User: How can an antibody grip a helical surface where greasy and aromatic side chains lie right beside acidic ones? The target is an LXG domain-containing protein from Oceanobacillus, possibly just one domain of it.

Target sequence: MPLSDNYKATDLALVMQEYERLFSATEKVFQMADTAQFELQGNAILEINGALENLSILNRKKKDADAVKPINEDIRRHMF

Starting antibody Fv: VH: QVQLVQSGAEVKKPGSSVKVSCKASGGTYISLDSSWVRQAPGQGLEWMGGINPMLDTTNYAQKFQGRVTITADESTSTAYMELSSLRSEDTAVYYCARRFFDLVRYRFRDIWGQGTMVTVSS VL: DIQMTQSPSTLSASVGDRVTITCRASQSVNNRLAWYQQKPGKAPKLLIYKASTLQSGVPSRFSGSGSGTEFTLTISSLQPDDFATYYCQQSYIYPWTFGGGTKVEIK

Reply: It has to cover the nonpolar groups while leaving the carboxylates with water or polar partners. Here the target presents Leu12, Met16, Tyr19, Phe23 and Phe30 alongside Glu20, Glu27 and Asp34. Numbering is sequential along each chain, including the antibody's. Every structure and every gain, loss or tie described here is computed, not measured.

User: What does heavy-chain R107N do? This CDR-H3 arginine rests against target Gln31 and forms a salt bridge with Asp34.

Reply: The variant is predicted to bind worse than the start, which remains the incumbent. Asparagine touches target Glu27 instead, and heavy-chain Met54 picks up target Leu3. The lost charge pair probably outweighs both contacts.

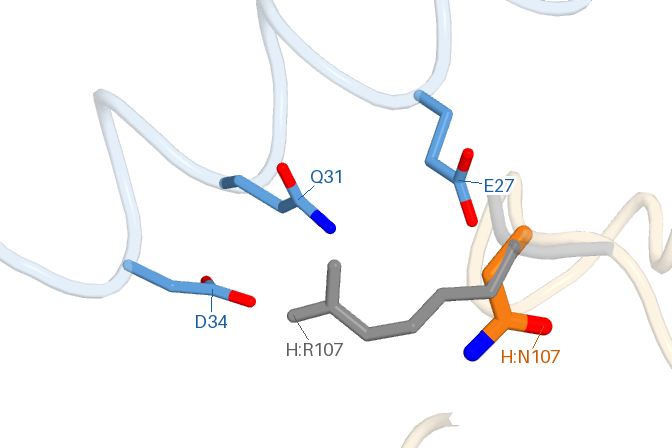
Heavy-chain R107N, with the old side chain gray, the new one orange, and target Glu27, Gln31 and Asp34 blue. Only one of the repeated predictions is pictured each time, with dashes for its possible hydrogen bonds; the text counts only contacts that most of the models share.

User: And heavy-chain D110H, at a CDR-H3 aspartate with no lasting target contact?

Reply: Predicted binding is stronger, so this becomes the incumbent. Histidine makes no lasting contact either, leaving the gain unexplained, though removing a negative charge may help against an acidic site.

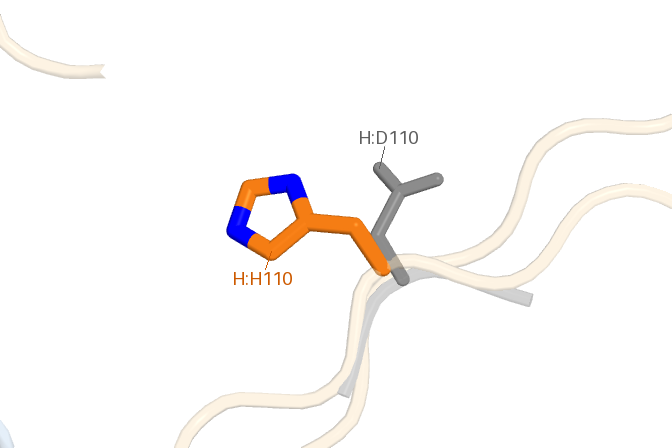
Heavy-chain D110H, with no target residue near enough to draw.

User: Heavy-chain Met54 in CDR-H2 lies against target Leu3, Met16 and Tyr19. What about M54I?

Reply: It is expected to be a weaker binder than the incumbent. Isoleucine keeps target Met16 and touches Phe23, but loses Leu3 and Tyr19. The longer, flexible methionine may follow this surface more closely.

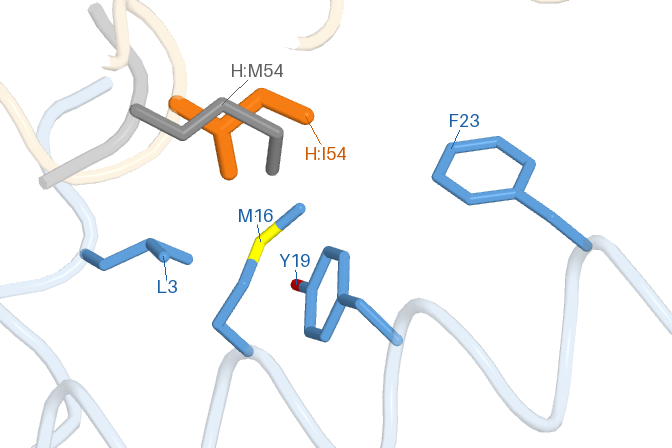
Heavy-chain M54I with target Leu3, Met16, Tyr19 and Phe23.

User: How does heavy-chain F101Y fare? That CDR-H3 ring sits on target Phe23 and Thr26.

Reply: It is predicted to bind worse. Tyrosine keeps both contacts and adds hydrogen bonding to the target backbone at Phe23 and Glu27. Those bonds may not repay the cost of stripping water from the hydroxyl.

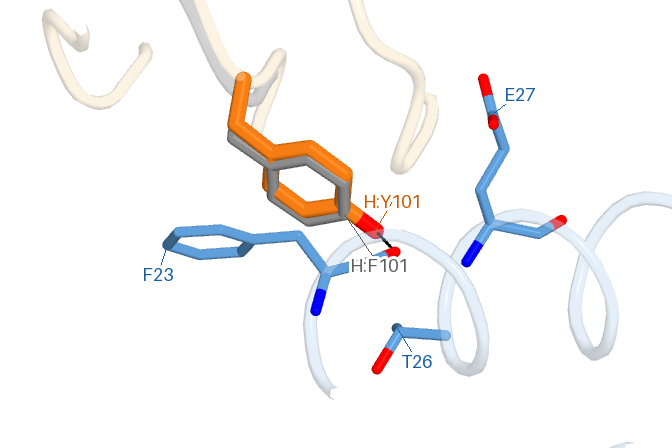
Heavy-chain F101Y with target Phe23, Thr26 and Glu27.

User: What about heavy-chain D33E+Y106F? Asp33 in CDR-H1 has no regular target partner, while Tyr106 in CDR-H3 leans on target Thr26 and Phe30.

Reply: The pair is predicted to bind better, and both mutations join D110H in the incumbent. Phenylalanine keeps the tyrosine's contacts, while the new glutamate lies near target Glu20, a seemingly unfavorable meeting of like charges. Dropping the hydroxyl may suit the largely nonpolar patch, but this trial cannot credit either mutation alone.

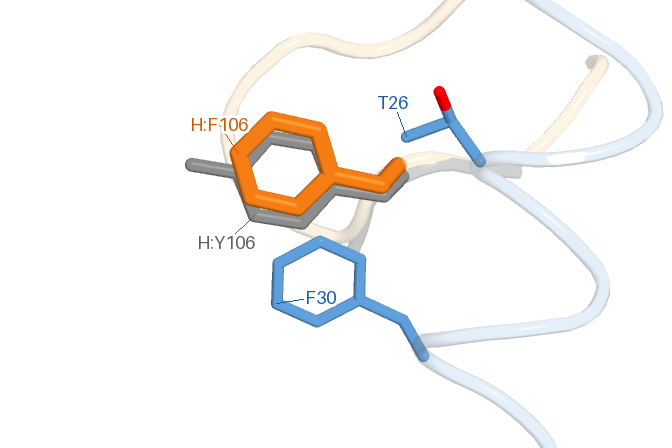
Heavy-chain Y106F with target Thr26 and Phe30.

User: Heavy-chain Val104 in CDR-H3 makes no consistent target contact. What happens with V104N?

Reply: Predicted binding is about the same, and the incumbent stays. Asparagine also finds no partner, which may explain the tolerance. Heavy-chain Met54 loses its contact with target Leu3.

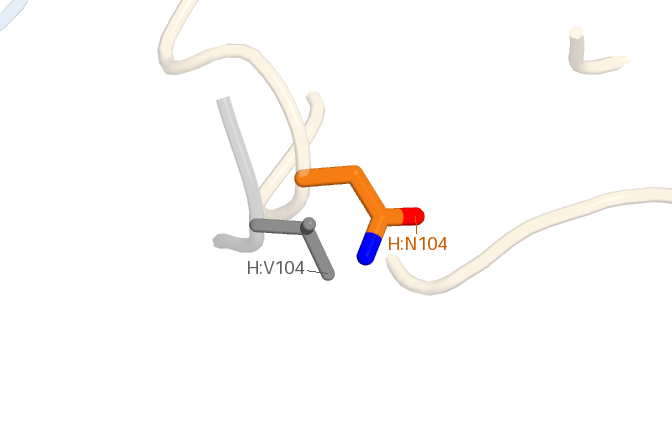
Heavy-chain V104N, with no target residue close enough to show.

User: And heavy-chain L32N, where the CDR-H1 leucine presses against target Phe23?

Reply: Predicted binding is far weaker. The variant cannot be placed reliably on the target, so its contacts are unknown. A polar amide is probably a poor substitute for hydrocarbon beside that ring.

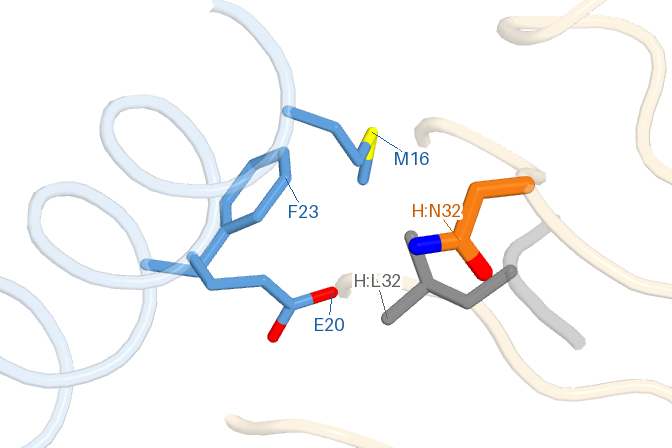
Heavy-chain L32N with target Met16, Glu20 and Phe23.

User: What does heavy-chain F101V do, replacing the ring on target Phe23 and Thr26?

Reply: It is expected to be a much weaker binder. No dependable arrangement of the complex emerges, but valine is plausibly too short to fill the ring's space.

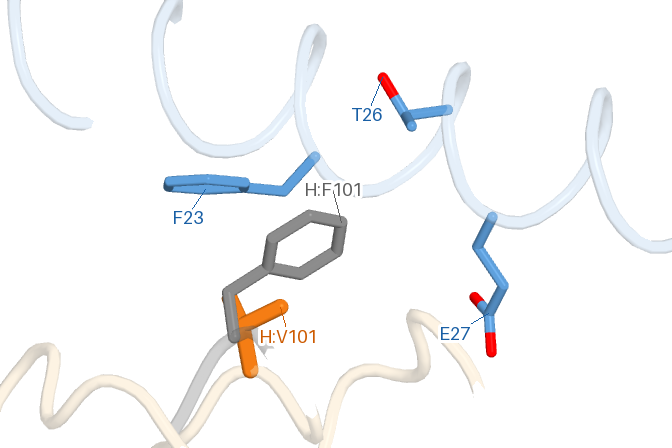
Heavy-chain F101V with target Phe23, Thr26 and Glu27.

User: How about heavy-chain F101H+R107Y? The incumbent's phenylalanine meets target Phe23 and Thr26, and its arginine touches target Glu27 and pairs with Asp34.

Reply: This is predicted to bind far worse, and its placement is uncertain. A more polar ring and a missing positive charge could each contribute, in shares that cannot be separated.

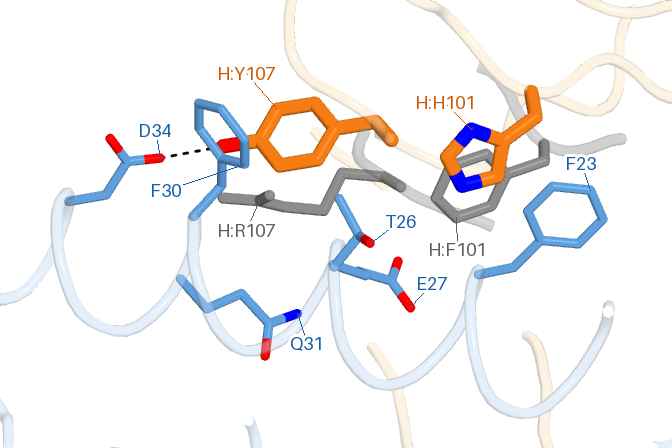
Heavy-chain F101H+R107Y with target Phe23, Thr26, Glu27, Phe30, Gln31 and Asp34.

User: And heavy-chain R107E, at that same arginine beside target Glu27 and Asp34?

Reply: Predicted binding is much weaker. There is no trustworthy structure to inspect, but a carboxylate would likely repel both target acids. That fits the milder setback with neutral asparagine earlier.

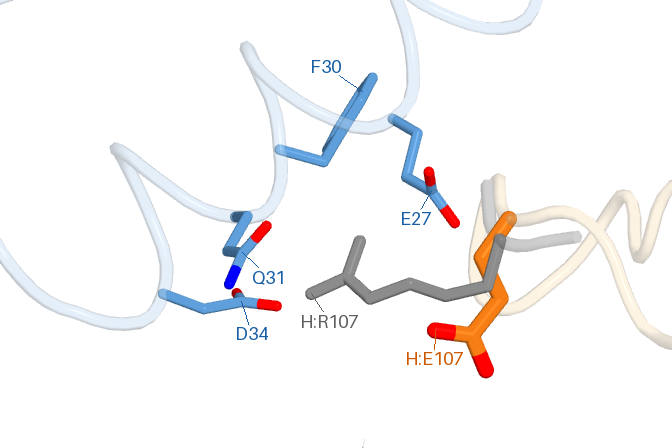
Heavy-chain R107E, laid onto the earlier design's pose, with target Glu27, Phe30, Gln31 and Asp34.

User: Heavy-chain Leu55 in CDR-H2 contacts target Leu12 and Met16. What comes of L55V?

Reply: It is expected to be a stronger binder, and the mutation is carried into the incumbent. Valine keeps both contacts. Elsewhere, light-chain Lys50 gains a hydrogen bond to target Ser24, and heavy-chain Met54 leaves target Leu3. The smaller side chain may let the antibody settle differently while preserving the nonpolar packing.

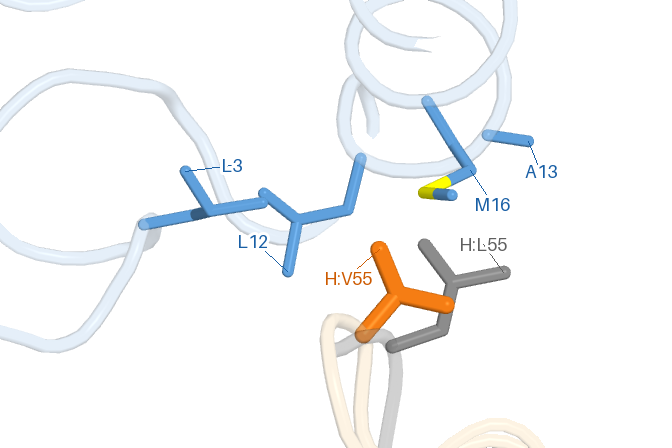
Heavy-chain L55V with target Leu3, Leu12, Ala13 and Met16.

User: What about heavy-chain R99Y? In the incumbent, this CDR-H3 arginine forms a salt bridge with target Glu20.

Reply: It is predicted to bind far worse. Tyrosine holds no stable target contact. The positive charge may be especially useful here because heavy-chain Glu33 also lies near target Glu20, and arginine could ease their repulsion.

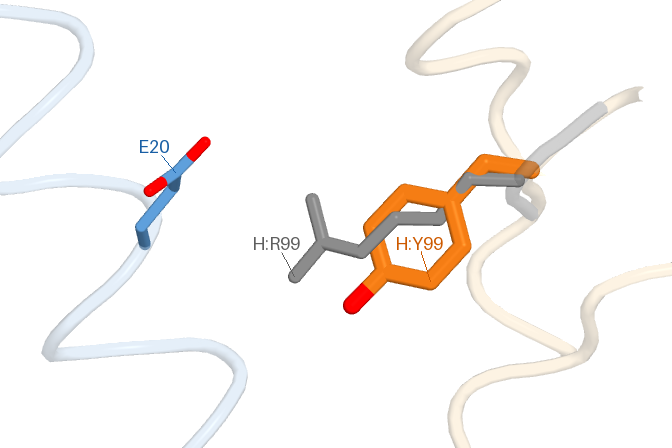
Heavy-chain R99Y with target Glu20.

User: Heavy-chain Ile30 in CDR-H1 touches target Phe23. How does I30W compare?

Reply: Predicted binding is weaker. Tryptophan reaches target Tyr19 as well as Phe23, but heavy-chain Met54 loses both and shifts to target Leu3. The bulky ring seems to gain its contact by displacing a neighbor.

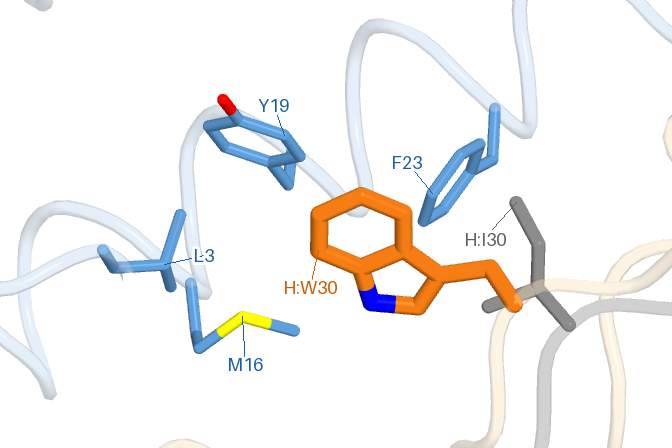
Heavy-chain I30W with target Leu3, Met16, Tyr19 and Phe23.

User: And heavy-chain V55E+R107T? The valine rests on target Leu12 and Met16, and the arginine pairs with target Asp34.

Reply: This is expected to be a far weaker binder. Glutamate retains only target Met16, while threonine touches and hydrogen-bonds to target Glu27. Target Asp34 also loses its bridge to heavy-chain Arg105. Charge on a greasy patch and the broken salt bridges are both plausible causes, and the trial isolates neither.

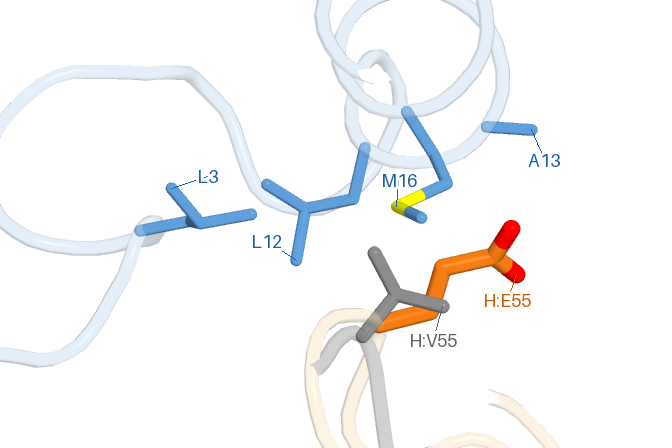
Heavy-chain V55E with target Leu3, Leu12, Ala13 and Met16.

User: What does light-chain N30S do? This CDR-L1 asparagine has no persistent target contact.

Reply: It is predicted to bind about as well as the incumbent, which is kept. Serine does not engage the target either, so exchanging these small polar groups probably matters little.

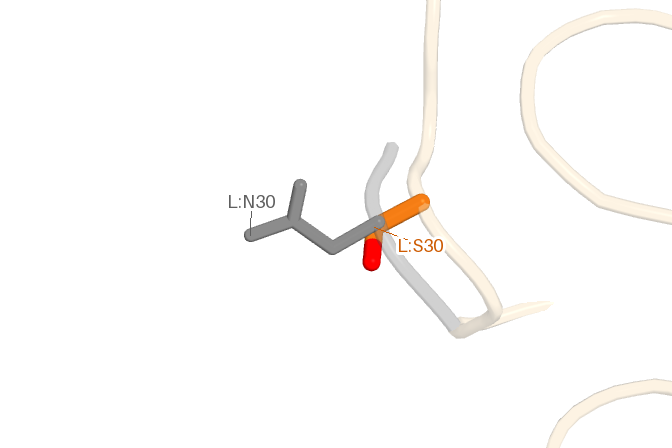
Light-chain N30S, with no target residue within drawing range.

User: Heavy-chain Phe108 in CDR-H3 lies across target Phe23, Ser24 and Glu27, and its backbone hydrogen-bonds to that glutamate. What about F108R?

Reply: Predicted binding is far weaker. Arginine hydrogen-bonds to target Ser24 and the backbone of Glu20, but the ring's packing is gone. So are the salt bridges from heavy-chain Arg99 and Arg105 to target Glu20 and Asp34, respectively. The ring probably positions the loop, a job that extra positive charge does not replace.

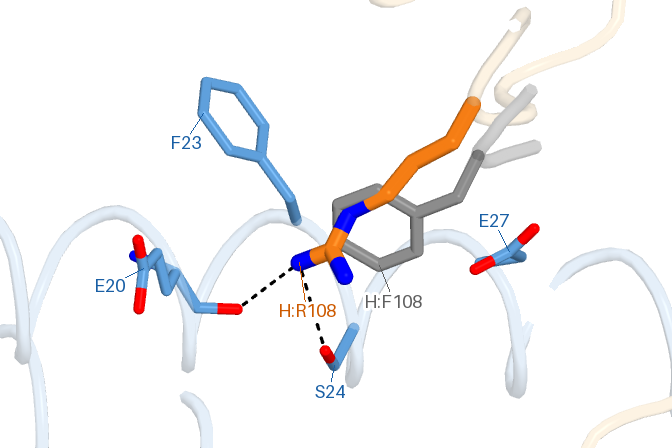
Heavy-chain F108R with target Glu20, Phe23, Ser24 and Glu27.

User: How does heavy-chain R99K+F101R fare? The original arginine pairs with target Glu20, and the phenylalanine covers target Phe23 and Thr26.

Reply: It is predicted to bind much worse, with no reliable binding geometry. Losing the phenylalanine would fit the other results at that position, but lysine's shorter reach could also matter, and it is not tested alone.

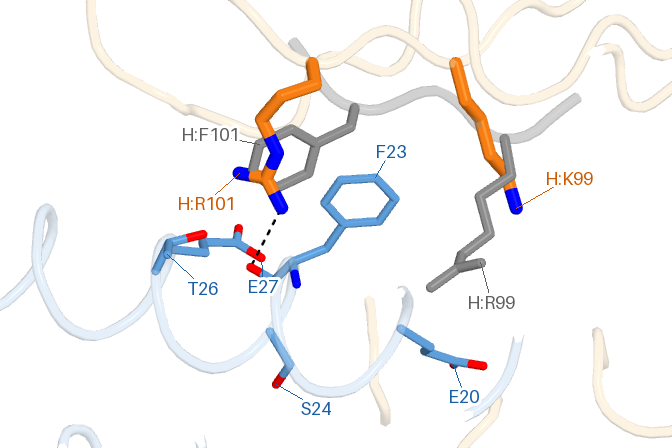
Heavy-chain R99K+F101R with target Glu20, Phe23, Ser24, Thr26 and Glu27.

User: And heavy-chain R105K, at another CDR-H3 arginine bridging to target Asp34?

Reply: Predicted binding is essentially unchanged, so the incumbent stands. Lysine gives up the bridge and only grazes target Phe30. This bridge may be dispensable because heavy-chain Arg107 can still partner target Asp34.

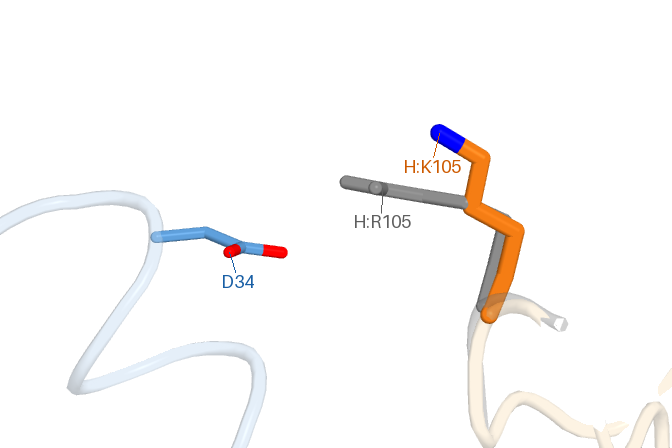
Heavy-chain R105K with target Asp34.

User: Which design comes out best overall?

Reply: The one carrying heavy-chain D33E+L55V+Y106F+D110H. It is predicted to bind far better than the start, although confidence in its modelled interface is only moderate.

Final sequence: VH: QVQLVQSGAEVKKPGSSVKVSCKASGGTYISLESSWVRQAPGQGLEWMGGINPMVDTTNYAQKFQGRVTITADESTSTAYMELSSLRSEDTAVYYCARRFFDLVRFRFRHIWGQGTMVTVSS VL: DIQMTQSPSTLSASVGDRVTITCRASQSVNNRLAWYQQKPGKAPKLLIYKASTLQSGVPSRFSGSGSGTEFTLTISSLQPDDFATYYCQQSYIYPWTFGGGTKVEIK

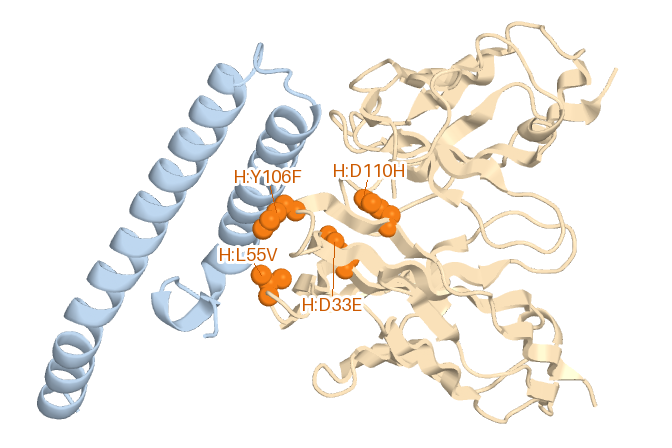
The whole final complex, with the target pale blue, the binder pale orange and the side chains that differ from the start as orange spheres.

User: So what does this target want from a binder?

Reply: The predictions favor a nonpolar cluster around target Phe23, built from heavy-chain Ile30, Leu32, Met54, Phe101 and Phe108. Shape counts as well as greasiness: on the heavy chain, phenylalanine is preferred over every alternative tried at 101 and 108, methionine over isoleucine at 54, and isoleucine over tryptophan at 30. On one flank, compact heavy-chain Val55 suits target Leu12 and Met16. On the other, heavy-chain Phe106 covers target Thr26 and Phe30, though its effect is not separated from that of heavy-chain Glu33.

Around that cluster, they favor heavy-chain Arg99 facing target Glu20 and heavy-chain Arg107 facing target Asp34. Light-chain Tyr49 and Lys50 supply modelled hydrogen bonds to target Glu27 and Ser24, but no trial tests them. Histidine is preferred to aspartate at heavy-chain 110 without a steady contact, while heavy-chain 104 and 105 and light-chain 30 tolerate the mutations tried.

The predictions argue against putting polar or charged groups into the cluster, crowding it with extra bulk, or removing the positive charge at heavy-chain 99 or 107. A new hydrogen bond or contact does not by itself mean stronger predicted binding, so weigh it against what it displaces.